Nanobody replacements against a plant PALP domain

An aspartate sits on a strand of this site, flanked in sequence by hydrophobic residues, with helices and loops nearby. The target is a tryptophan synthase beta chain-like PALP domain-containing protein from flowering plants (Mesangiospermae), possibly just one domain of it. All structures and binding changes here are computed, and none has been checked by measurement.

Target: QLSGNKVRKLEFLLSDAVAQGADCVITVGGIQSNHCRATAVAAKYLNLDCYLILRTSKLLVDQDPGLVGNLLVERLLGAHIDLVSKEEYGKIGSVALADLLKKRLLEEGRKPYVIPVGGSNSLGTWGIY

Starting nanobody: DVQLVESGGGLVQPGGSLRLSCAASGDTFHIQSMGWYRQAPGKQRELVATISLYGFLEYADSVKGRFTISRDNAKNTVYLQMNSLRPEDTAVYYCNAKSLHVRRGLEDYWGQGTLVTVSS

Predicted structure:
């Protein structure tokens, strides 16, 4: 059930990203998030660059994240990775982290679309912002 | 490539203050963190302070309460305010940036260093 809800949300959001003319997508998750891997795979199919904000431990945040599990898939697909510590993630939150990256990409002339994780209920069923 | 240019080093008496600056230029989009390290003659380079892309700070125990790191994201510049300086703070101070590249992975970039001398 949770997997089914995640799949439907991702399909809807990626279709919306394409319809809005996005050239890249942003999402947030843990360093081995299946959601982040699925987003990177789907973005590649749709010819969208993928930007991932991945939370990890404080000891690992300043180290090469390696090529283990979902990271192997994401890095082979050419996804861009920002690492954050679990403390930073907890203090800032996924919405604000994604917004900061969105602003950086807008300054670079990109057209980013944010895909939220865990779904905010502020916009009901869509959870986009 | 990222280029780092330090400034602000010099000679100061014990108890004095200095402010170091480090400006980053080039391919700065992938910078994950910036910080300051120092190396005294005959010693290993050691961490002084770091600041993450999102503002999270870390300090060496020896400088806590005396040194403050800060960052101006619009200028890609990091600062180190050094107060209550001691002779044991004498070292070459190096700016560091860590970038996580899509293909090359994590890379460290270093400035040329700026000398801080604390002496009577």
């Amino acid at each position: 059930q949770l997997s089914g809800n995640k799949v439907r949300k991702l399909e809807f959001l990626l279709s919306d990203a394409v319809a809005q003319g996005a050239d890249c997508v942003i999402t947030v998750g843990g360093i081995q998030s299946n959601h982040c891997r699925a987003t990177a795979v789907a973005a590649k199919y749709l010819n969208l660059d993928c930007y991932l904000i991945l939370r990890t431990s404080k000891l690992l945040v300043d180290q090469d994240p390696g090529l283990v599990g979902n990271l192997l898939v994401e890095r082979l697909l050419g996804a861009h990775i920002d690492l954050v510590s679990k403390e930073e993630y907890g203090k800032i939150g996924s919405v604000a982290l994604a917004d900061l990256l969105k602003k950086r990409l807008l300054e670079e002339g990109r057209k980013p679309y944010v895909i939220p994780v865990g779904g905010s209920n502020s916009l009901g069923t869509w959870g986009i912002y | 490539d990222v280029q780092l240019v330090e400034s602000g080093g010099g000679l100061v008496q014990p108890g004095g203050s200095l402010r170091l600056s480090c400006a980053a230029s080039g391919d700065t989009f992938h910078i994950q963190s910036m910080g300051w390290y120092r190396q005294a003659p005959g010693k290993q380079r050691e961490l002084v302070a770091t600041i993450s892309l999102y503002g999270f700070l870390e300090y060496a125990d020896s400088v806590k309460g005396r040194f403050t790191i800060s960052r101006d994201n619009a200028k890609n510049t990091v600062y180190l305010q050094m107060n209550s300086l001691r002779p044991e703070d004498t070292a070459v101070y190096y700016c560091n940036a860590k970038s996580l590249h899509v293909r090359r992975g994590l890379e460290d970039y270093w400035g040329q260093g700026t000398l801080v001398t604390v002496s009577s």

Each chain is numbered sequentially, with no antibody scheme. Replacements are always in the binder, and the starting nanobody is the first lead.

Candidate 1 is Y54->N/L100->I. Binder Y54, in CDR2, hydrogen-bonds to target D82 and lies against target V84, I92, L97 and L100. The binder's own L100, in CDR3, meets target P65, I81 and L83. According to the structural model, the pair decreases binding. No reliable placement emerges. Asparagine may be too small and polar for that greasy patch, though isoleucine could share the blame.

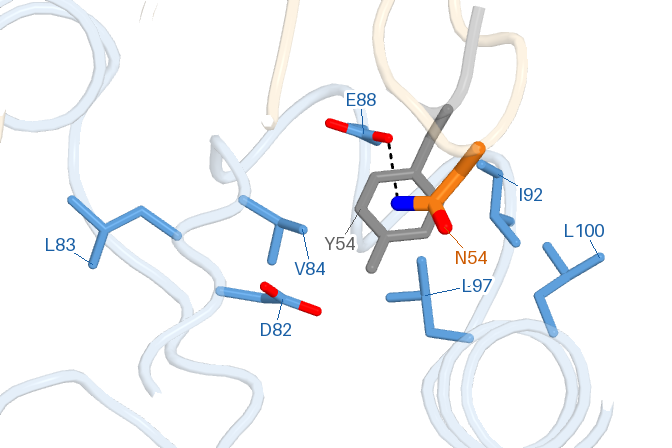
Y54->N near target D82, V84 and L97, with the old side chain gray, the new one orange and target residues blue. These views use one predicted model apiece and draw its polar contacts as dashes; the text goes by what most predictions agree on, which may be fewer bonds.

Candidate 2 is F29->S/L106->Y. F29, in CDR1, rests on target Y51, R104, L105 and E108, while L106, in CDR3, lies along target Q63 and D64. With these in place, predicted binding is stronger, making this the current lead. S29 gives up those contacts, but Y106 keeps both neighbors and hydrogen-bonds to the target D62 backbone. Binder Y54 also gains target I53 and L101. Tyrosine may suit this polar loop, although neither replacement is tested alone.

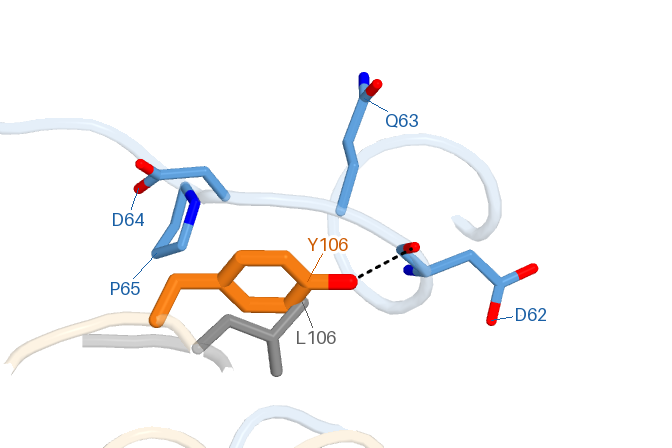
L106->Y beside target D62, Q63 and D64.

Candidate 3 is L100->V/Y106->L. Binder L100 covers target P65, I81 and L83, and Y106 bonds to the target D62 backbone. Introduce these and what you get is a large predicted decline in binding. V100 only grazes target R75 and I81, and L106 lacks the hydrogen bond. Valine is probably too short to fill the leucine's place.

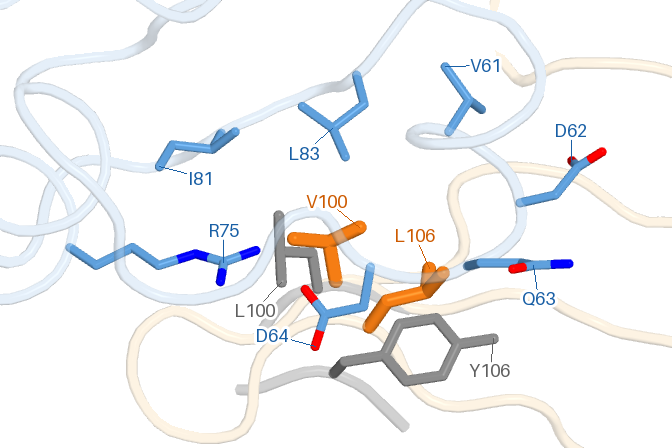
Y106->L/L100->V with target D62, Q63, R75 and I81.

Candidate 4 is F56->L/L100->M/Y106->R. F56, in CDR2, lies on the target helix at E87, E88 and K91, binder L100 on P65, I81 and L83, and Y106 along D62 to D64. The model has this combination sharply decreasing binding. L56 retains only target E88, and M100 loses L83. R106 bonds to the target backbone at V61, D62 and D64, which apparently cannot offset the lost packing.

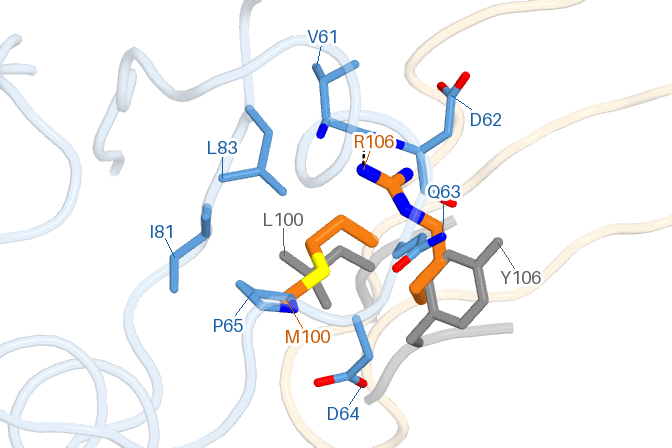
Y106->R/L100->M with target V61, D62, P65 and I81.

Candidate 5 is L53->V/F56->Y. L53, in CDR2, leans on target R104, and F56 on E87, E88 and K91. With both in place, computed binding is stronger, and this becomes the current lead. V53 just brushes target D82 and R104, while Y56 keeps the same helix partners. A hydroxyl may suit those charged surroundings, but the contacts do not explain the gain.

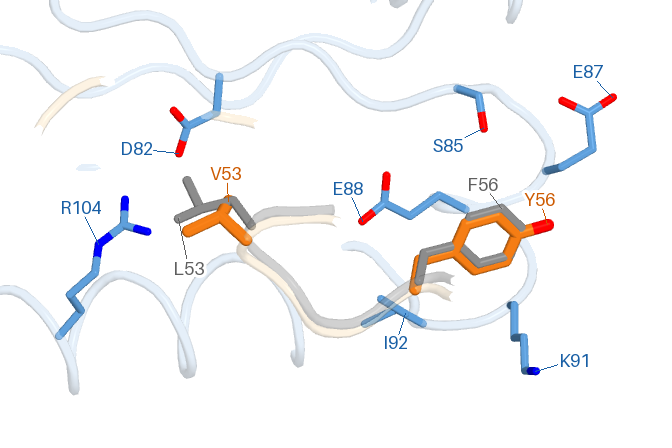
F56->Y/L53->V near target E87, E88, K91 and R104.

Candidate 6 is Y56->V/K98->R. Y56 spans target E87, E88 and K91, and K98, in CDR3, touches target D62. Make these replacements and you get a steep fall in predicted binding. The model cannot settle on a complex. Arginine keeps the charge, so I suspect the lost ring more, without being able to separate the two.

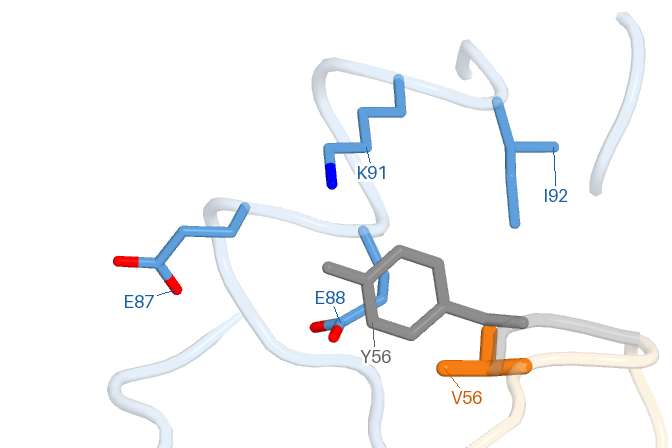
Y56->V opposite target E87, E88 and K91.

Candidate 7 is S52->G/Y54->F. S52, in CDR2, hydrogen-bonds to target E88, and Y54 to target D82. According to the model, the pair greatly decreases binding. G52 makes no lasting contact, while F54 keeps most of the hydrophobic patch but loses target L101 and the bond to D82. Each replacement removes a hydroxyl from a carboxylate partner, a likely cost.

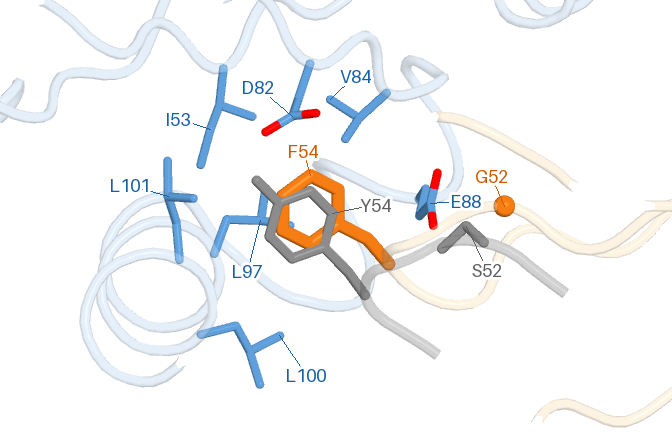
Y54->F/S52->G with target D82, E88 and L101.

Candidate 8 is Y54->I/Y56->G. Y54 sits between the target's D82 strand and L97 helix, and Y56 covers E87, E88 and K91. With these in place, predicted binding is far weaker than for the current lead. No dependable arrangement is found. Isoleucine cannot hydrogen-bond through its side chain and glycine offers almost no surface, so CDR2 probably loses its grip.

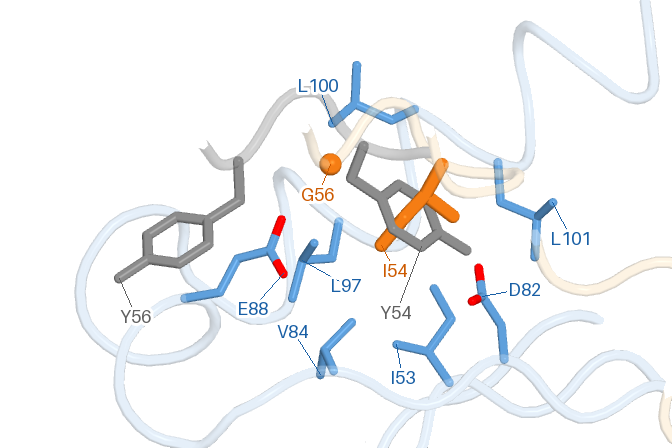
Y54->I/Y56->G near target D82, V84, E88 and L97.

Candidate 9 is Y54->K/Y56->F/G105->A. The tyrosines hold the target's hydrophobic patch and E88 helix, respectively, while G105, in CDR3, skims target R75. Introduce all three and the prediction is a large decline in binding. The nanobody's position becomes uncertain. Earlier leads accommodate F56, so suspicion falls on a charge among the target's leucines, or on a stiffer CDR3.

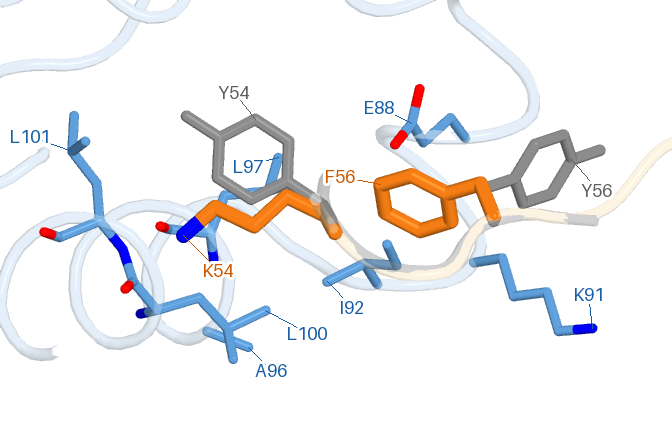
Y54->K/Y56->F laid onto the earlier design's pose, near target E88, K91 and L97.

Candidate 10 is V53->Q/K98->R/Y106->N. V53 lightly contacts target D82 and R104, K98 touches D62, and Y106 runs along D62 to D64. The structural model says binding decreases greatly. Yet Q53 hydrogen-bonds to target D82 and R104, R98 forms a salt bridge with D62, and N106 bonds to the Q63 backbone. Exposed polar bonds compete with water and may not repay losing the ring at 106.

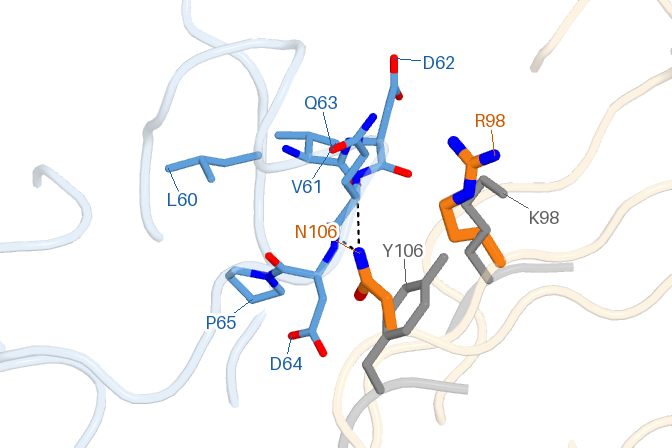
Y106->N/K98->R along target D62, Q63 and D64.

Candidate 11 is L100->I/Y106->N. Binder L100 reaches target P65, I81 and L83, and Y106 lines D62 to D64. With this pair in place, modelled binding is much weaker. I100 retains only target L83, N106 covers less of the loop, and binder K98 and V102 lose D62 and H80, respectively. Isoleucine is leucine's size but branches earlier, so shape may matter.

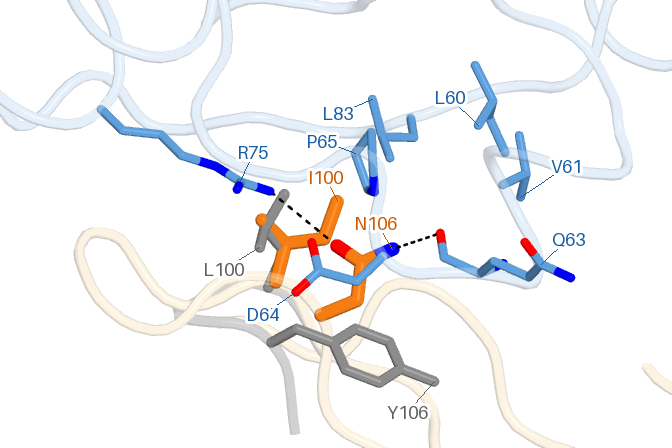
Y106->N/L100->I with target Q63, D64, P65 and L83.

Candidate 12 is S52->T/V102->P/E107->R. S52 bonds to target E88. In CDR3, V102 rests on target H80, and E107 has no regular partner. Introduce these and you get a predicted improvement in binding, and a new current lead. T52 keeps the hydrogen bond and adds packing against E88, P102 meets both G78 and H80, and R107 stays clear. Snugger contacts or a proline-stiffened loop could be responsible, but the credit cannot be divided.

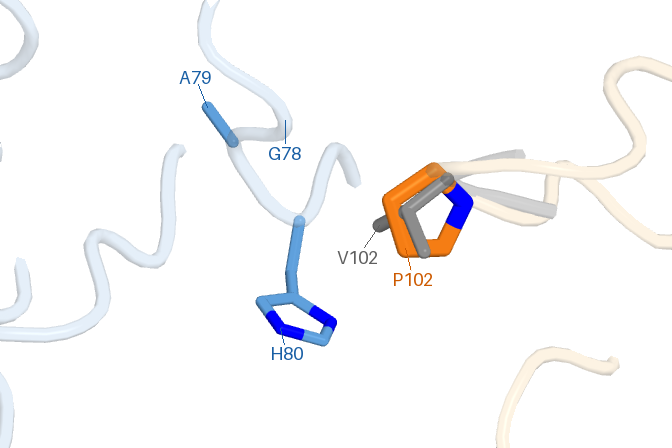
V102->P against target G78, A79 and H80.

Candidate 13 is Y54->R/L100->Y/Y106->F. Y54 bonds to target D82, binder L100 sits on P65, I81 and L83, and Y106 bonds to the D62 backbone. According to the model, the trio strongly decreases binding. No trustworthy complex results. A charge in the hydrophobic patch, extra bulk at binder 100 and a missing hydroxyl at 106 are all plausible causes.

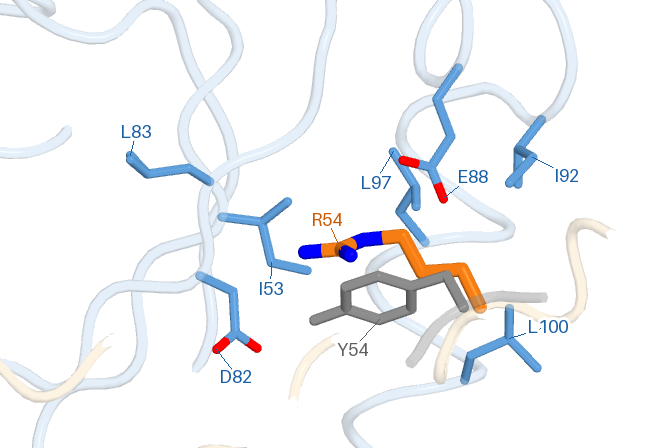
Y54->R near target I53, D82 and L97.

Candidate 14 is Y54->W/Y56->F. Y54 contacts target I53, D82, V84, L97, L100 and L101, and Y56 covers E87, E88 and K91. With these in place, predicted binding is weaker. W54 keeps most of the patch but bonds to the target L83 backbone instead of D82, and F56 adds I92. Binder E58 ends up near the like-charged target D62, suggesting that the larger ring shifts the fit.

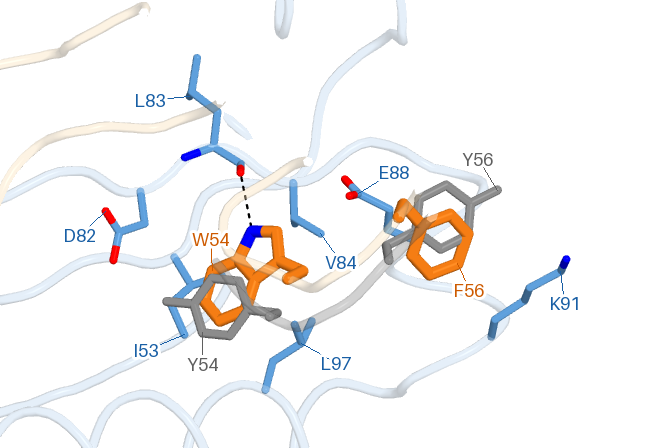
Y54->W/Y56->F with target D82, L83, E88 and K91.

Candidate 15 is H30->V/L100->E. H30, in CDR1, hydrogen-bonds to target H80, and binder L100 covers P65, I81 and L83. Swap both and you get a large drop in computed binding. V30 makes no persistent contact. E100 forms a salt bridge with target R75 and keeps I81 but leaves P65 and L83, probably a poor trade on a nonpolar surface.

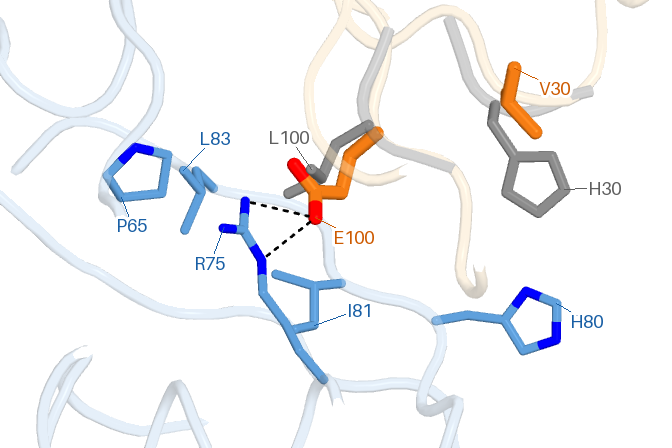
L100->E/H30->V with target R75, H80 and I81.

Candidate 16 is Q32->M/Y56->N. Q32, in CDR1, hydrogen-bonds to target D82 and the backbone of I81 and L83, while Y56 lies on the E88 helix. The model predicts greatly decreased binding. It finds no convincing placement. Methionine cannot reproduce the amide's bonds and asparagine lacks the ring, so either could be responsible.

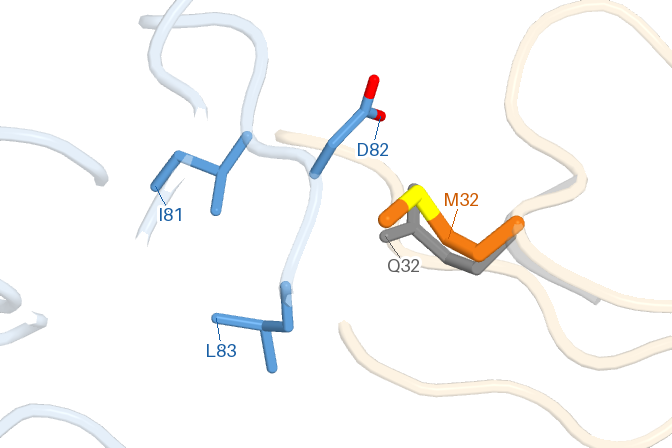
Q32->M laid onto the earlier design's pose, beside target I81, D82 and L83.

The best design overall is candidate 12, carrying F29->S/S52->T/L53->V/F56->Y/V102->P/L106->Y/E107->R. Its interface is modelled confidently, and its predicted binding is far stronger than the starting nanobody's.

Final nanobody: DVQLVESGGGLVQPGGSLRLSCAASGDTSHIQSMGWYRQAPGKQRELVATITVYGYLEYADSVKGRFTISRDNAKNTVYLQMNSLRPEDTAVYYCNAKSLHPRRGYRDYWGQGTLVTVSS

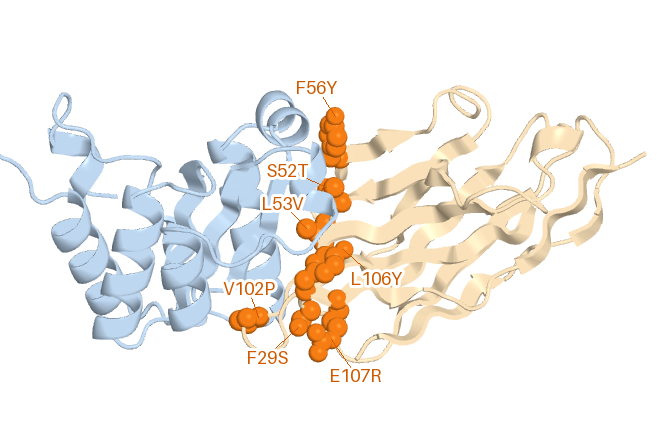
The whole final complex, target pale blue and binder pale orange, with side chains that differ from the start as orange spheres.

Since every candidate combines replacements, preferences at single positions remain inferences. The predictions favor tyrosine at binder 54, bonding to target D82 while filling the neighboring hydrophobic patch, and glutamine at 32, bonding to the same strand. They favor leucine at binder 100 for target P65, I81 and L83, an aromatic ring at 56 over the E88 helix, and tyrosine at 106 along D62 to D64. A small hydroxyl side chain at 52 suits target E88, and proline fits at 102 against G78 and H80, while the phenylalanine at 29 appears dispensable.

The predictions argue against charges at binder 54 or 100, shrinking 56 or 106, removing the hydroxyls that face D82 and E88, and trading close packing for extra polar bonds.